# Reading a nanobody interface through side-chain swaps

The target is an SCP2 sterol-binding domain-containing protein from an Acidimicrobiia bacterium.

Target sequence: MANVELGLQFQVTETGGDDVAYYLNIGGGAAEMAPGELDGADVTVTNDYETAVAVSKGDLNTQMAFMQGKLKVSGNMAKLMMHQAVINEFASAVSAMDTEF

Starting nanobody, numbered sequentially along the chain: QVQLVETGGGLVQAGGSLRLSCAASGRTFSNLVVAWFRQAPGTEREFVALIDPGGGTEYADSVKGRFVISRDNDKNMAYLQMNSLKSEDTAIYYCGAVPEERLPLLLFENPQIYWGQGTQVTVSS

Co-folded model of the target and the binder:
Amino acid sequence: MANVELGLQFQVTETGGDDVAYYLNIGGGAAEMAPGELDGADVTVTNDYETAVAVSKGDLNTQMAFMQGKLKVSGNMAKLMMHQAVINEFASAVSAMDTEF
Amino acid sequence: QVQLVETGGGLVQAGGSLRLSCAASGRTFSNLVVAWFRQAPGTEREFVALIDPGGGTEYADSVKGRFVISRDNDKNMAYLQMNSLKSEDTAIYYCGAVPEERLPLLLFENPQIYWGQGTQVTVSS
């Protein structure tokens, strides 16, 4: 992807081992997901493993996880509003990222 | 709960100027991030400009240097001053707003943006 519009970093903590990091790089009408750290990520989403499992089982949705403080979002929040159409296009991918557990 | 109403649209010649207004009803205006989007027929709605509660602004590359977003918290108003208008600026312009503390919710499938009804801007050559 040559033109990056929005970089989303995900951090899963308290795994019983090393933290898990992966990112979603959205731009040019496409998205790239890869393990590791994204240099210059715009927004970081952090949650622990227990929360990731609850979301993947359907016991807790990501919106509720955020409202309960179990999922934290930090970084350049203006980018979220600037790229709202792109986020909506990939919303199920973003919302489902913790369900891979 | 916030309701938004856009005004100020109309017909203007290329090279001309127009000022759009976004009137908000609600006691939380000063905590709102306010943005303008536009949509031309047959296209997706695109971002134009944004202003946060502290006065910080962001602009789409296509309008930088020509458009200026501002806000007046005492009047519950946001404004978009559009200068050096071009035919490609023709669109329905929408103001949208989100309380700053709710911005992270935009990452989820059901974003909570308050939208106005839109105002038409037509730029003739």
């Amino acid at each position: 992807m040559a033109n990056v519009e929005l970089g989303l970093q995900f951090q899963v903590t308290e795994t019983g081992g090393d933290d898990v990091a992966y990112y979603l790089n959205i731009g040019g009408g496409a998205a790239e997901m890869a393990p590791g750290e994204l240099d210059g990520a715009d927004v970081t989403v952090t949650n622990d493993y227990e929360t990731a499992v609850a979301v993947s089982k359907g016991d807790l949705n990501t919106q509720m996880a955020f409202m309960q403080g179990k999922l934290k979002v930090s970084g350049n929040m203006a980018k979220l509003m600037m790229h709202q159409a792109v986020i909506n296009e990939f919303a199920s991918a973003v919302s489902a990222m913790d369900t891979e557990f | 709960q916030v309701q938004l109403v856009e005004t100020g649209g109309g017909l203007v010649q290329a090279g001309g100027s127009l000022r759009l207004s976004c009137a908000a009803s609600g006691r939380t205006f000063s905590n709102l991030v306010v943005a303008w989007f536009r949509q031309a027929p047959g296209t997706e709605r695109e971002f134009v400009a944004l202003i946060d509660p502290g006065g910080g602004t962001e602009y789409a590359d296509s309008v930088k240097g020509r458009f200026v977003i501002s806000r007046d918290n005492d009047k519950n108003m946001a404004y978009l001053q559009m200068n050096s208008l071009k035919s490609e600026d023709t669109a329905i312009y929408y103001c949208g707003a989100v309380p700053e503390e709710r911005l992270p919710l935009l990452l989820f499938e059901n974003p909570q943006i308050y939208w106005g009804q839109g105002t038409q801007v037509t730029v003739s050559s």

The structures and binding effects below may be plausible, but all are computed rather than measured.

## Design 1: E109P

All told, the E109P variant is predicted to bind the target no differently. In the binder's CDR3, E109 lies against the target's helical A91 and S95, whereas proline only grazes S95. The glutamate's charge and contacts therefore seem dispensable. The starting sequence remains the working design.

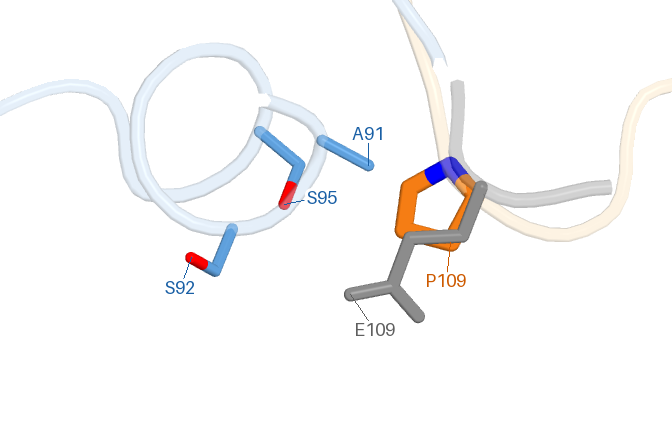
E109P near target A91, S92 and S95, with the old side chain gray, the new one orange and target residues blue. Throughout, dashed lines are the polar contacts of just the one model drawn; the text goes by what most predictions agree on, which may be fewer bonds.

## Design 2: L50R + L105I

L50R + L105I is expected to weaken binding sharply. Originally, L50 in CDR2 rests on target A78 and M81, and L105 in CDR3 on target F66. The variant cannot be placed reliably. A charge against that nonpolar patch is a plausible cause, but isoleucine's branching could also matter. Neither swap is kept.

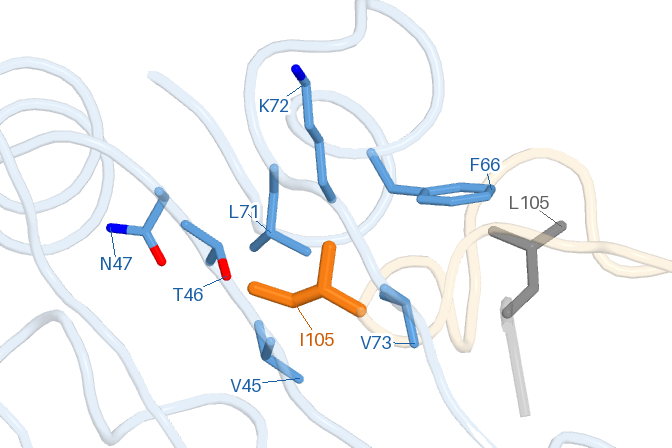
L105I laid onto the earlier pose, near target F66, L71 and V73.

## Design 3: L50M

In the model, L50M probably makes no difference to binding. Methionine keeps leucine's contacts with target A78 and M81, while M81 trades binder V33 for I113 as a neighbor. Position 50 apparently accepts another flexible, nonpolar side chain. The working design keeps leucine.

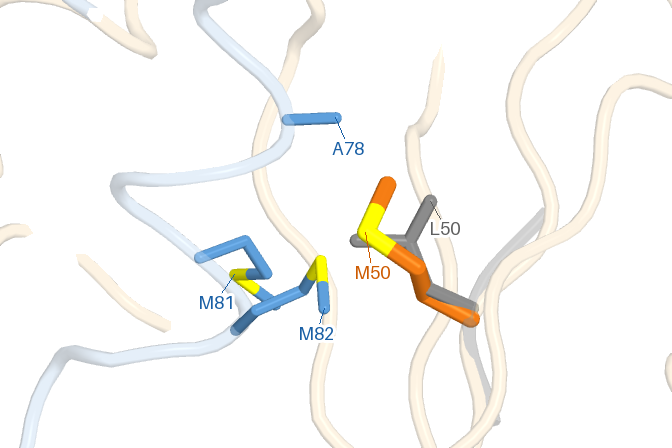
L50M beside target A78, M81 and M82.

## Design 4: P111N

P111N, compared with the working design, is predicted to enhance affinity. This CDR3 proline only brushes target Q84 and N88, and asparagine makes no lasting contact. Nearby, binder F108 exchanges target Q63 for L71. Direct contacts do not explain the gain, though removing proline may let the loop settle differently. P111N is carried forward.

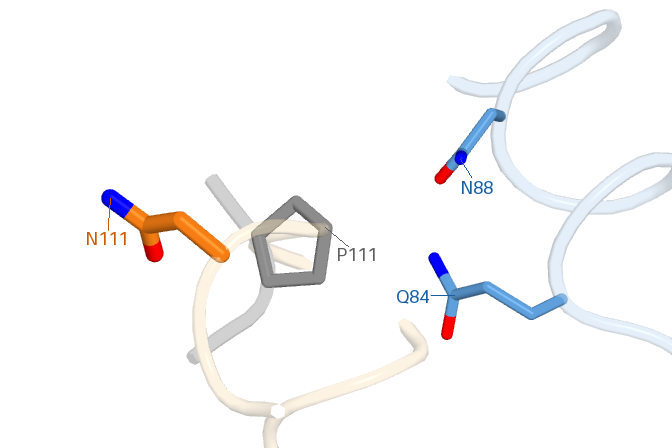
P111N near target Q84 and N88.

## Design 5: G96V + L106Y

All told, the G96V + L106Y variant is predicted to bind far more weakly. G96, at the base of CDR3, hardly reaches target M81, while L106 nestles against target L80, M81 and Q84. No dependable pose emerges after the swaps. Both add bulk, so either could crowd the loop or the interface. Both are dropped.

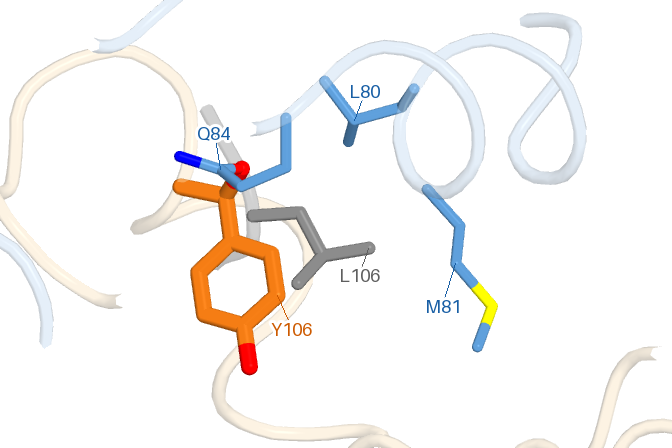
L106Y beside target L80, M81 and Q84.

## Design 6: L103E + L107K

L103E + L107K is expected to weaken binding greatly. In CDR3, L103 covers target M77 and M81, and L107 reaches target L8, V73 and L80. The variant's placement is uncertain. Burying a charge among such nonpolar residues costs hydration energy, which could penalize either swap. The working design keeps both leucines.

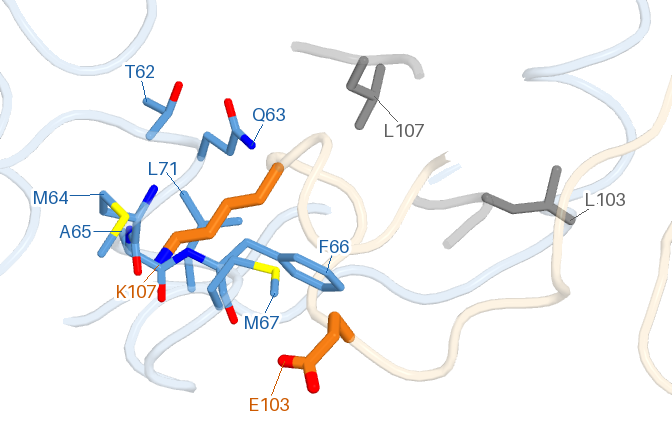
L103E + L107K laid onto the earlier pose, near target Q63, F66, M67 and L71.

## Design 7: P104S + N110V

By prediction, P104S + N110V probably impairs binding. The binder's P104 touches target F66, V73 and M77, and serine loses M77. Binder position 110 moves from target N88 to Q63, while binder L50 and L105 lose target M81 and M67, respectively. Giving up proline's rigid, nonpolar ring may hurt, but valine's share is unknown. The pair is set aside.

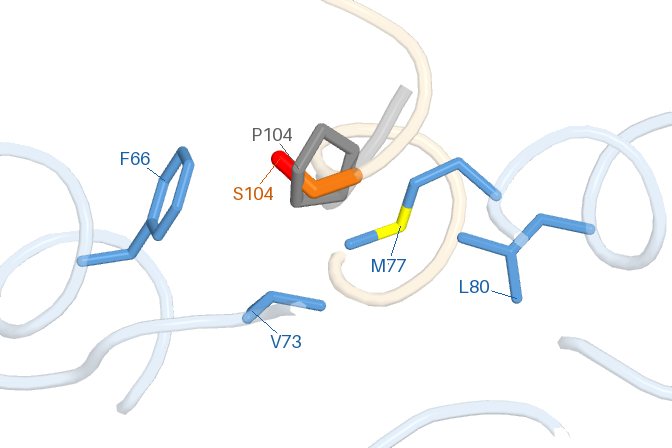
P104S among target F66, V73, M77 and L80.

## Design 8: V98I + E109S

V98I + E109S, compared with the working design, is predicted to enhance affinity. At CDR3 position 98, isoleucine keeps valine's contact with target M81. E109, by now resting on target Q63, becomes a serine that only skims Q63 and Q84.

Elsewhere, the backbone of binder L106 gains a hydrogen bond to target Q84, binder F108 regains Q63, and binder I113 leaves Q84. The loop may sit more snugly, though neither swap can be credited alone. Both join the working design.

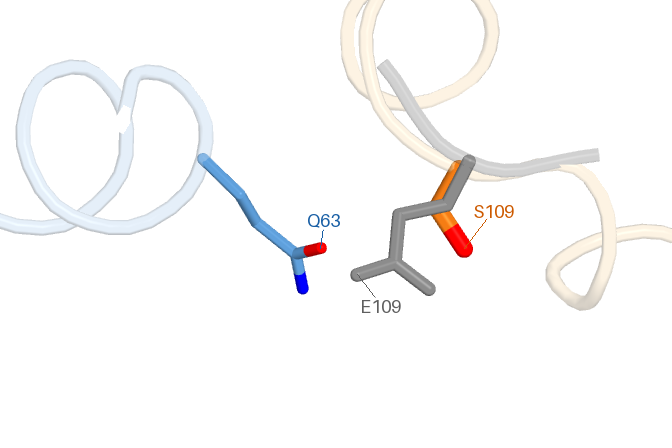
E109S near target Q63.

## Design 9: N110P

All told, the N110P variant is predicted to bind no differently. Proline lies against target N88 just as asparagine does. The binder apparently needs no amide here, and the loop tolerates a constrained backbone. The working design is unchanged.

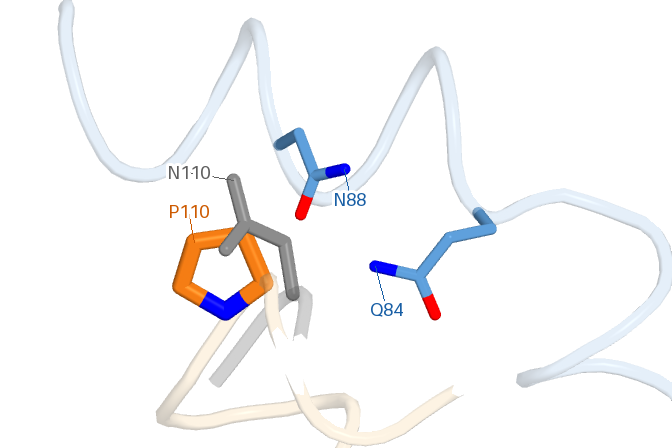
N110P near target Q84 and N88.

## Design 10: L106R

L106R is expected to weaken binding severely. The binder's leucine contacts target L80, M81 and Q84, with its backbone hydrogen-bonded to Q84. With arginine, no trustworthy pose is found. This single swap suggests that the largely nonpolar site cannot accommodate a long, charged side chain. Leucine stays.

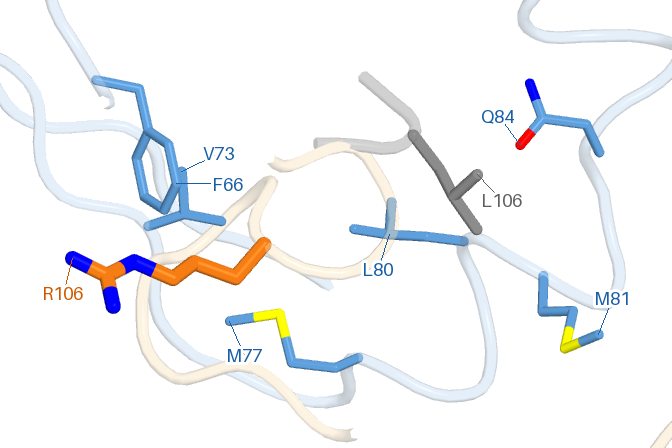
L106R laid onto the earlier pose, near target M77, L80, M81 and Q84.

## Design 11: A97Y + F108Y

In the model, A97Y + F108Y probably impairs binding by a wide margin. A97 in CDR3 is at the fringe of target M81, while F108 fits against target T62, Q63, F66 and L71. The variant has no convincing pose. Extra bulk at 97 or a buried hydroxyl at 108 could be responsible. Neither swap is retained.

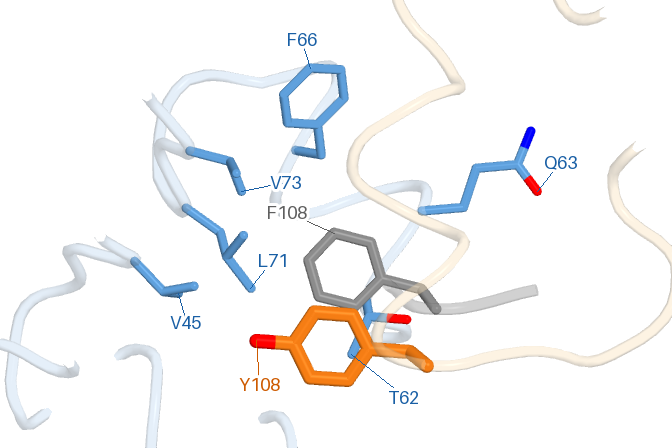
F108Y among target T62, Q63, F66 and L71.

## Design 12: I98W + L103Y

I98W + L103Y, compared with the working design, is predicted to reduce affinity substantially. Binder I98 and L103 both lean on target M81, and L103 also on M77. Their replacements leave the pose unresolved. Aromatic rings can pack well against methionine, but here there may be too little room for one or both. The pair is discarded.

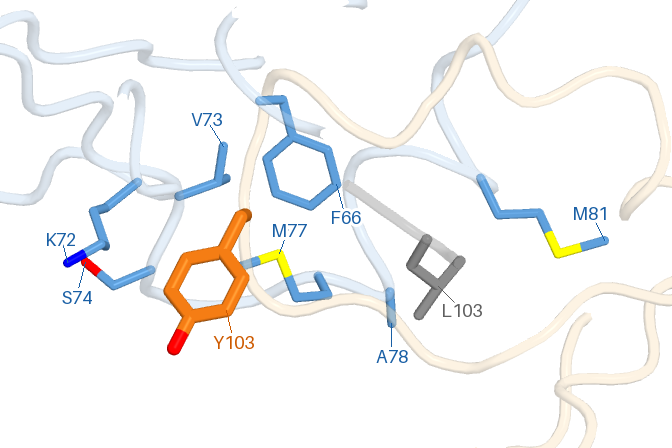
L103Y laid onto the earlier pose, near target M77, A78 and M81.

## Design 13: E58Y + L107D

All told, the E58Y + L107D variant is predicted to bind much more weakly. E58 in CDR2 touches target M82, and binder L107 sits among target L8, V73 and L80. The variant cannot be positioned with confidence. As in design 6, a charge enters the nonpolar pocket around 107, making aspartate the likelier cause, although E58Y is not tested alone. Both are dropped.

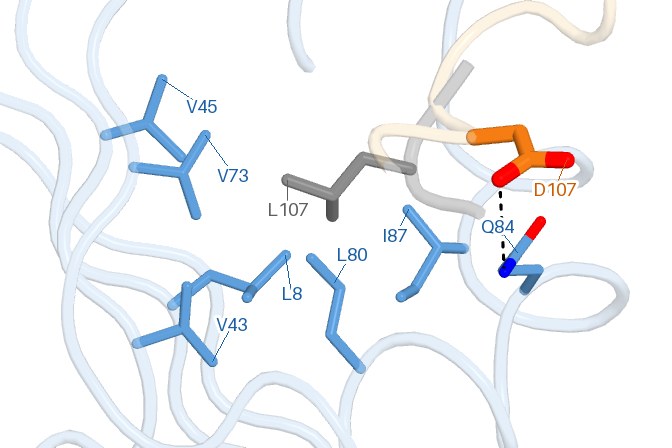
L107D among target L8, V43, V73 and L80.

## Design 14: A97V + L105F

A97V + L105F is expected to weaken binding. Valine loses alanine's faint contact with target M81, and phenylalanine meets the same target residues as leucine: Q63, F66 and M67. Binder F37 and L50 also come away from M81. The added bulk thus finds no new partners and may disturb existing packing. The working design stands.

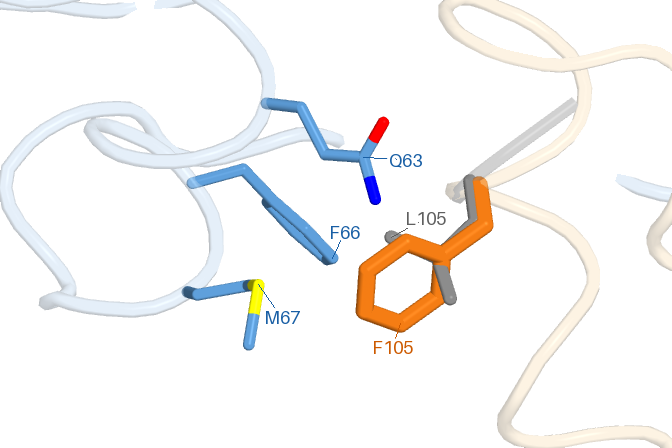
L105F against target Q63, F66 and M67.

## Design 15: L106M + N110P

By prediction, L106M + N110P probably improves binding. Methionine keeps leucine's packing on target L80, M81 and Q84 and extends to I87, although the backbone hydrogen bond to Q84 disappears. P110 contacts target A91 in place of N88. Binder F37, I113 and W115 gather on target Q84, while F37 and L103 release M81.

N110P alone is neutral in design 9, so the gain points to methionine, at least alongside P110. Its unbranched chain may reach deeper without the bulk of tyrosine or the charge of arginine. Both swaps are carried forward.

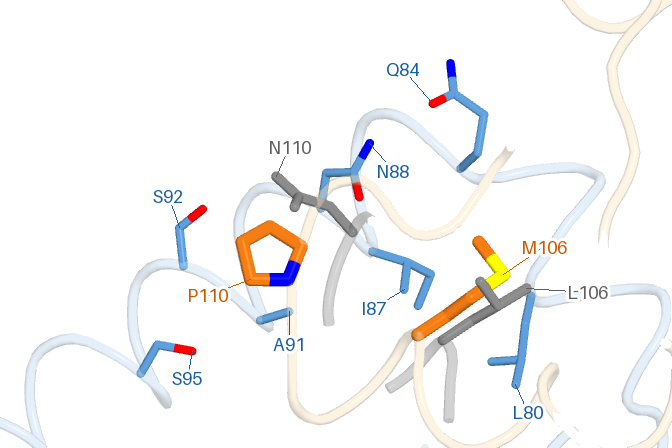
L106M + N110P near target L80, Q84, I87, N88 and A91.

## Design 16: A97Y

A97Y, compared with the working design, is predicted to reduce affinity. Alanine's marginal contact with target M81 gives way to no stable contact, and binder W115 loses target Q84. Together with designs 11 and 14, this suggests that larger residues at 97 unsettle the base of CDR3. Alanine is retained.

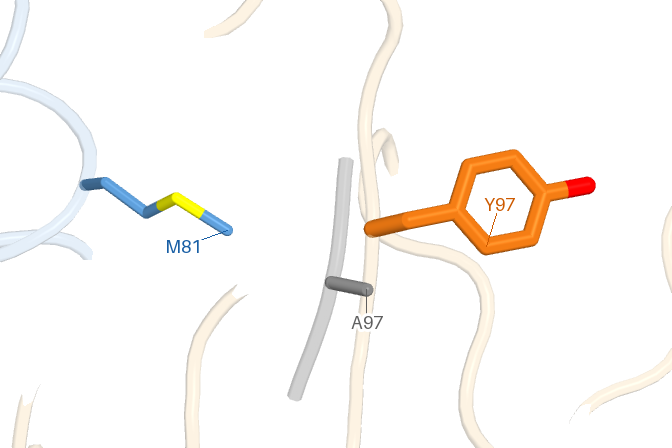
A97Y near target M81.

## Design 17: L107I + F108Y

All told, the L107I + F108Y variant is predicted to bind far more weakly. Binder L107 contacts target L8, V73, L80 and F90, whereas isoleucine keeps only L80 and picks up F10. Tyrosine retains target T62 and L71 but trades Q63, F66 and V73 for V45 and V55, and the backbone hydrogen bond from 108 to target S95 is lost. These modest chemical changes seem to reseat the loop tip, though their effects cannot be separated. Neither is kept.

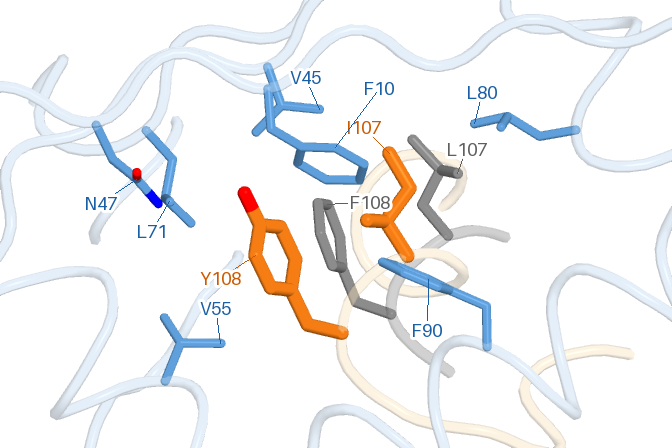
L107I + F108Y among target F10, V45, V55, L71 and L80.

## Design 18: P104F + S109Q

P104F + S109Q is expected to weaken binding. Like serine earlier, phenylalanine at binder 104 keeps target F66 and V73 but loses M77. Position 109 stays peripheral, with glutamine glancing off target T62 and A91. Binder L107 and F108 both lose V73. Proline's shape may matter more than nonpolar area, although both replacements come with a second swap. The working design is unchanged.

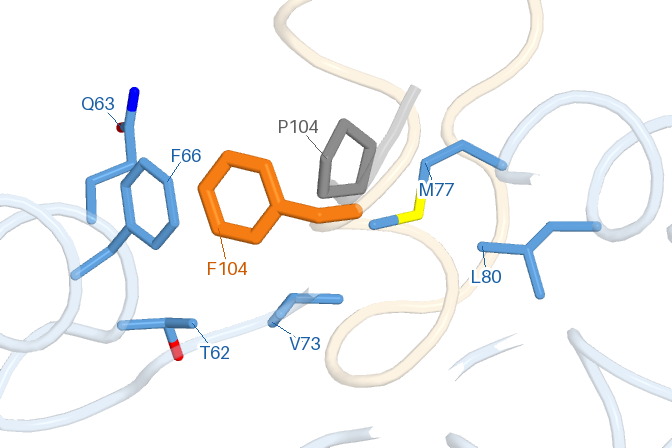
P104F near target F66, V73, M77 and L80.

## Design 19: L107V + I113Y

In the model, L107V + I113Y probably impairs binding heavily. Valine holds on to target L80 but no longer reaches L8, V73 or F90. At CDR3 position 113, tyrosine keeps isoleucine's contacts with target M81 and Q84 and adds a hydrogen bond to the M81 backbone. Binder A35 and W115 lose M81 and Q84, respectively. An underfilled pocket at 107 is a reasonable explanation, though tyrosine may contribute. Both swaps are dropped.

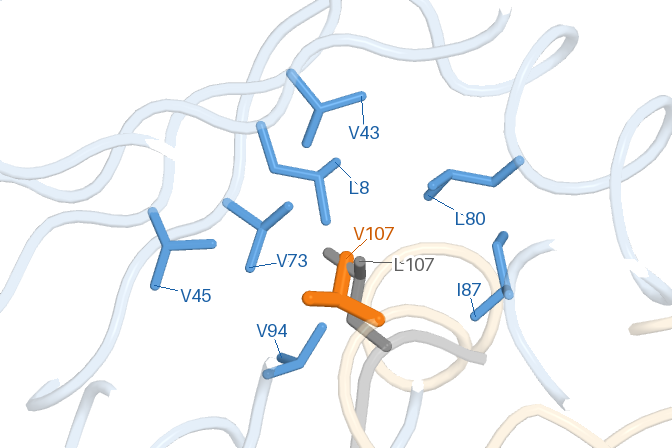
L107V among target L8, V73, L80 and I87.

## The resulting nanobody

The best design overall is design 15, carrying V98I + L106M + E109S + N110P + P111N. It is predicted to bind far better than the start, with moderate confidence in the modelled interface.

Final sequence: QVQLVETGGGLVQAGGSLRLSCAASGRTFSNLVVAWFRQAPGTEREFVALIDPGGGTEYADSVKGRFVISRDNDKNMAYLQMNSLKSEDTAIYYCGAIPEERLPLMLFSPNQIYWGQGTQVTVSS

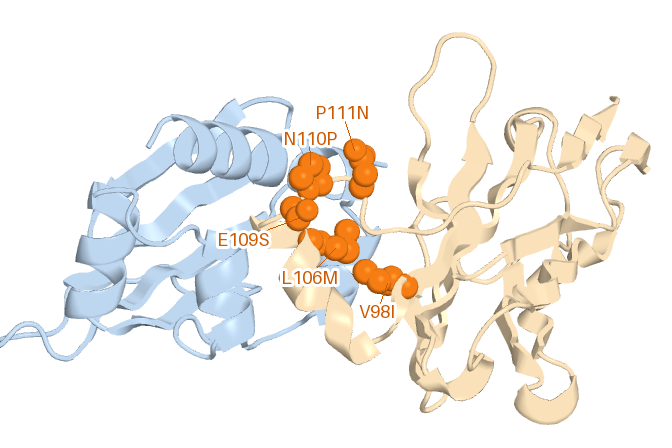
The final complex, with the target pale blue, the binder pale orange and side chains that differ from the start as orange spheres.

## What this target wants

The predictions favor a nonpolar CDR3 tip, binder positions 103 to 108, fitted between the target's helices and strands. They favor leucine at 107 for target L8, V73, L80 and F90, phenylalanine at 108 for the patch around F66 and L71, and methionine at 106 for L80, M81 and I87. Compact P104 and the leucines at 103 and 105 complete the cover of target M77 and F66.

Around target A78 and M81, medium aliphatic residues are favored, such as isoleucine at binder 98 and leucine or methionine at 50. Binder positions 109 to 111 are more permissive and may act through loop shape. The favored combination there is serine, proline and asparagine, with the N111 backbone hydrogen-bonded to target N88.

The predictions argue against charge at 106 and against enlarging A97. With less certainty, because the swaps come in pairs, they also disfavor charge at 50, 103 or 107, extra bulk at 96, aromatic rings at 98 or 103 to 106, loss of P104, tyrosine at 108, and even isoleucine or valine at 107.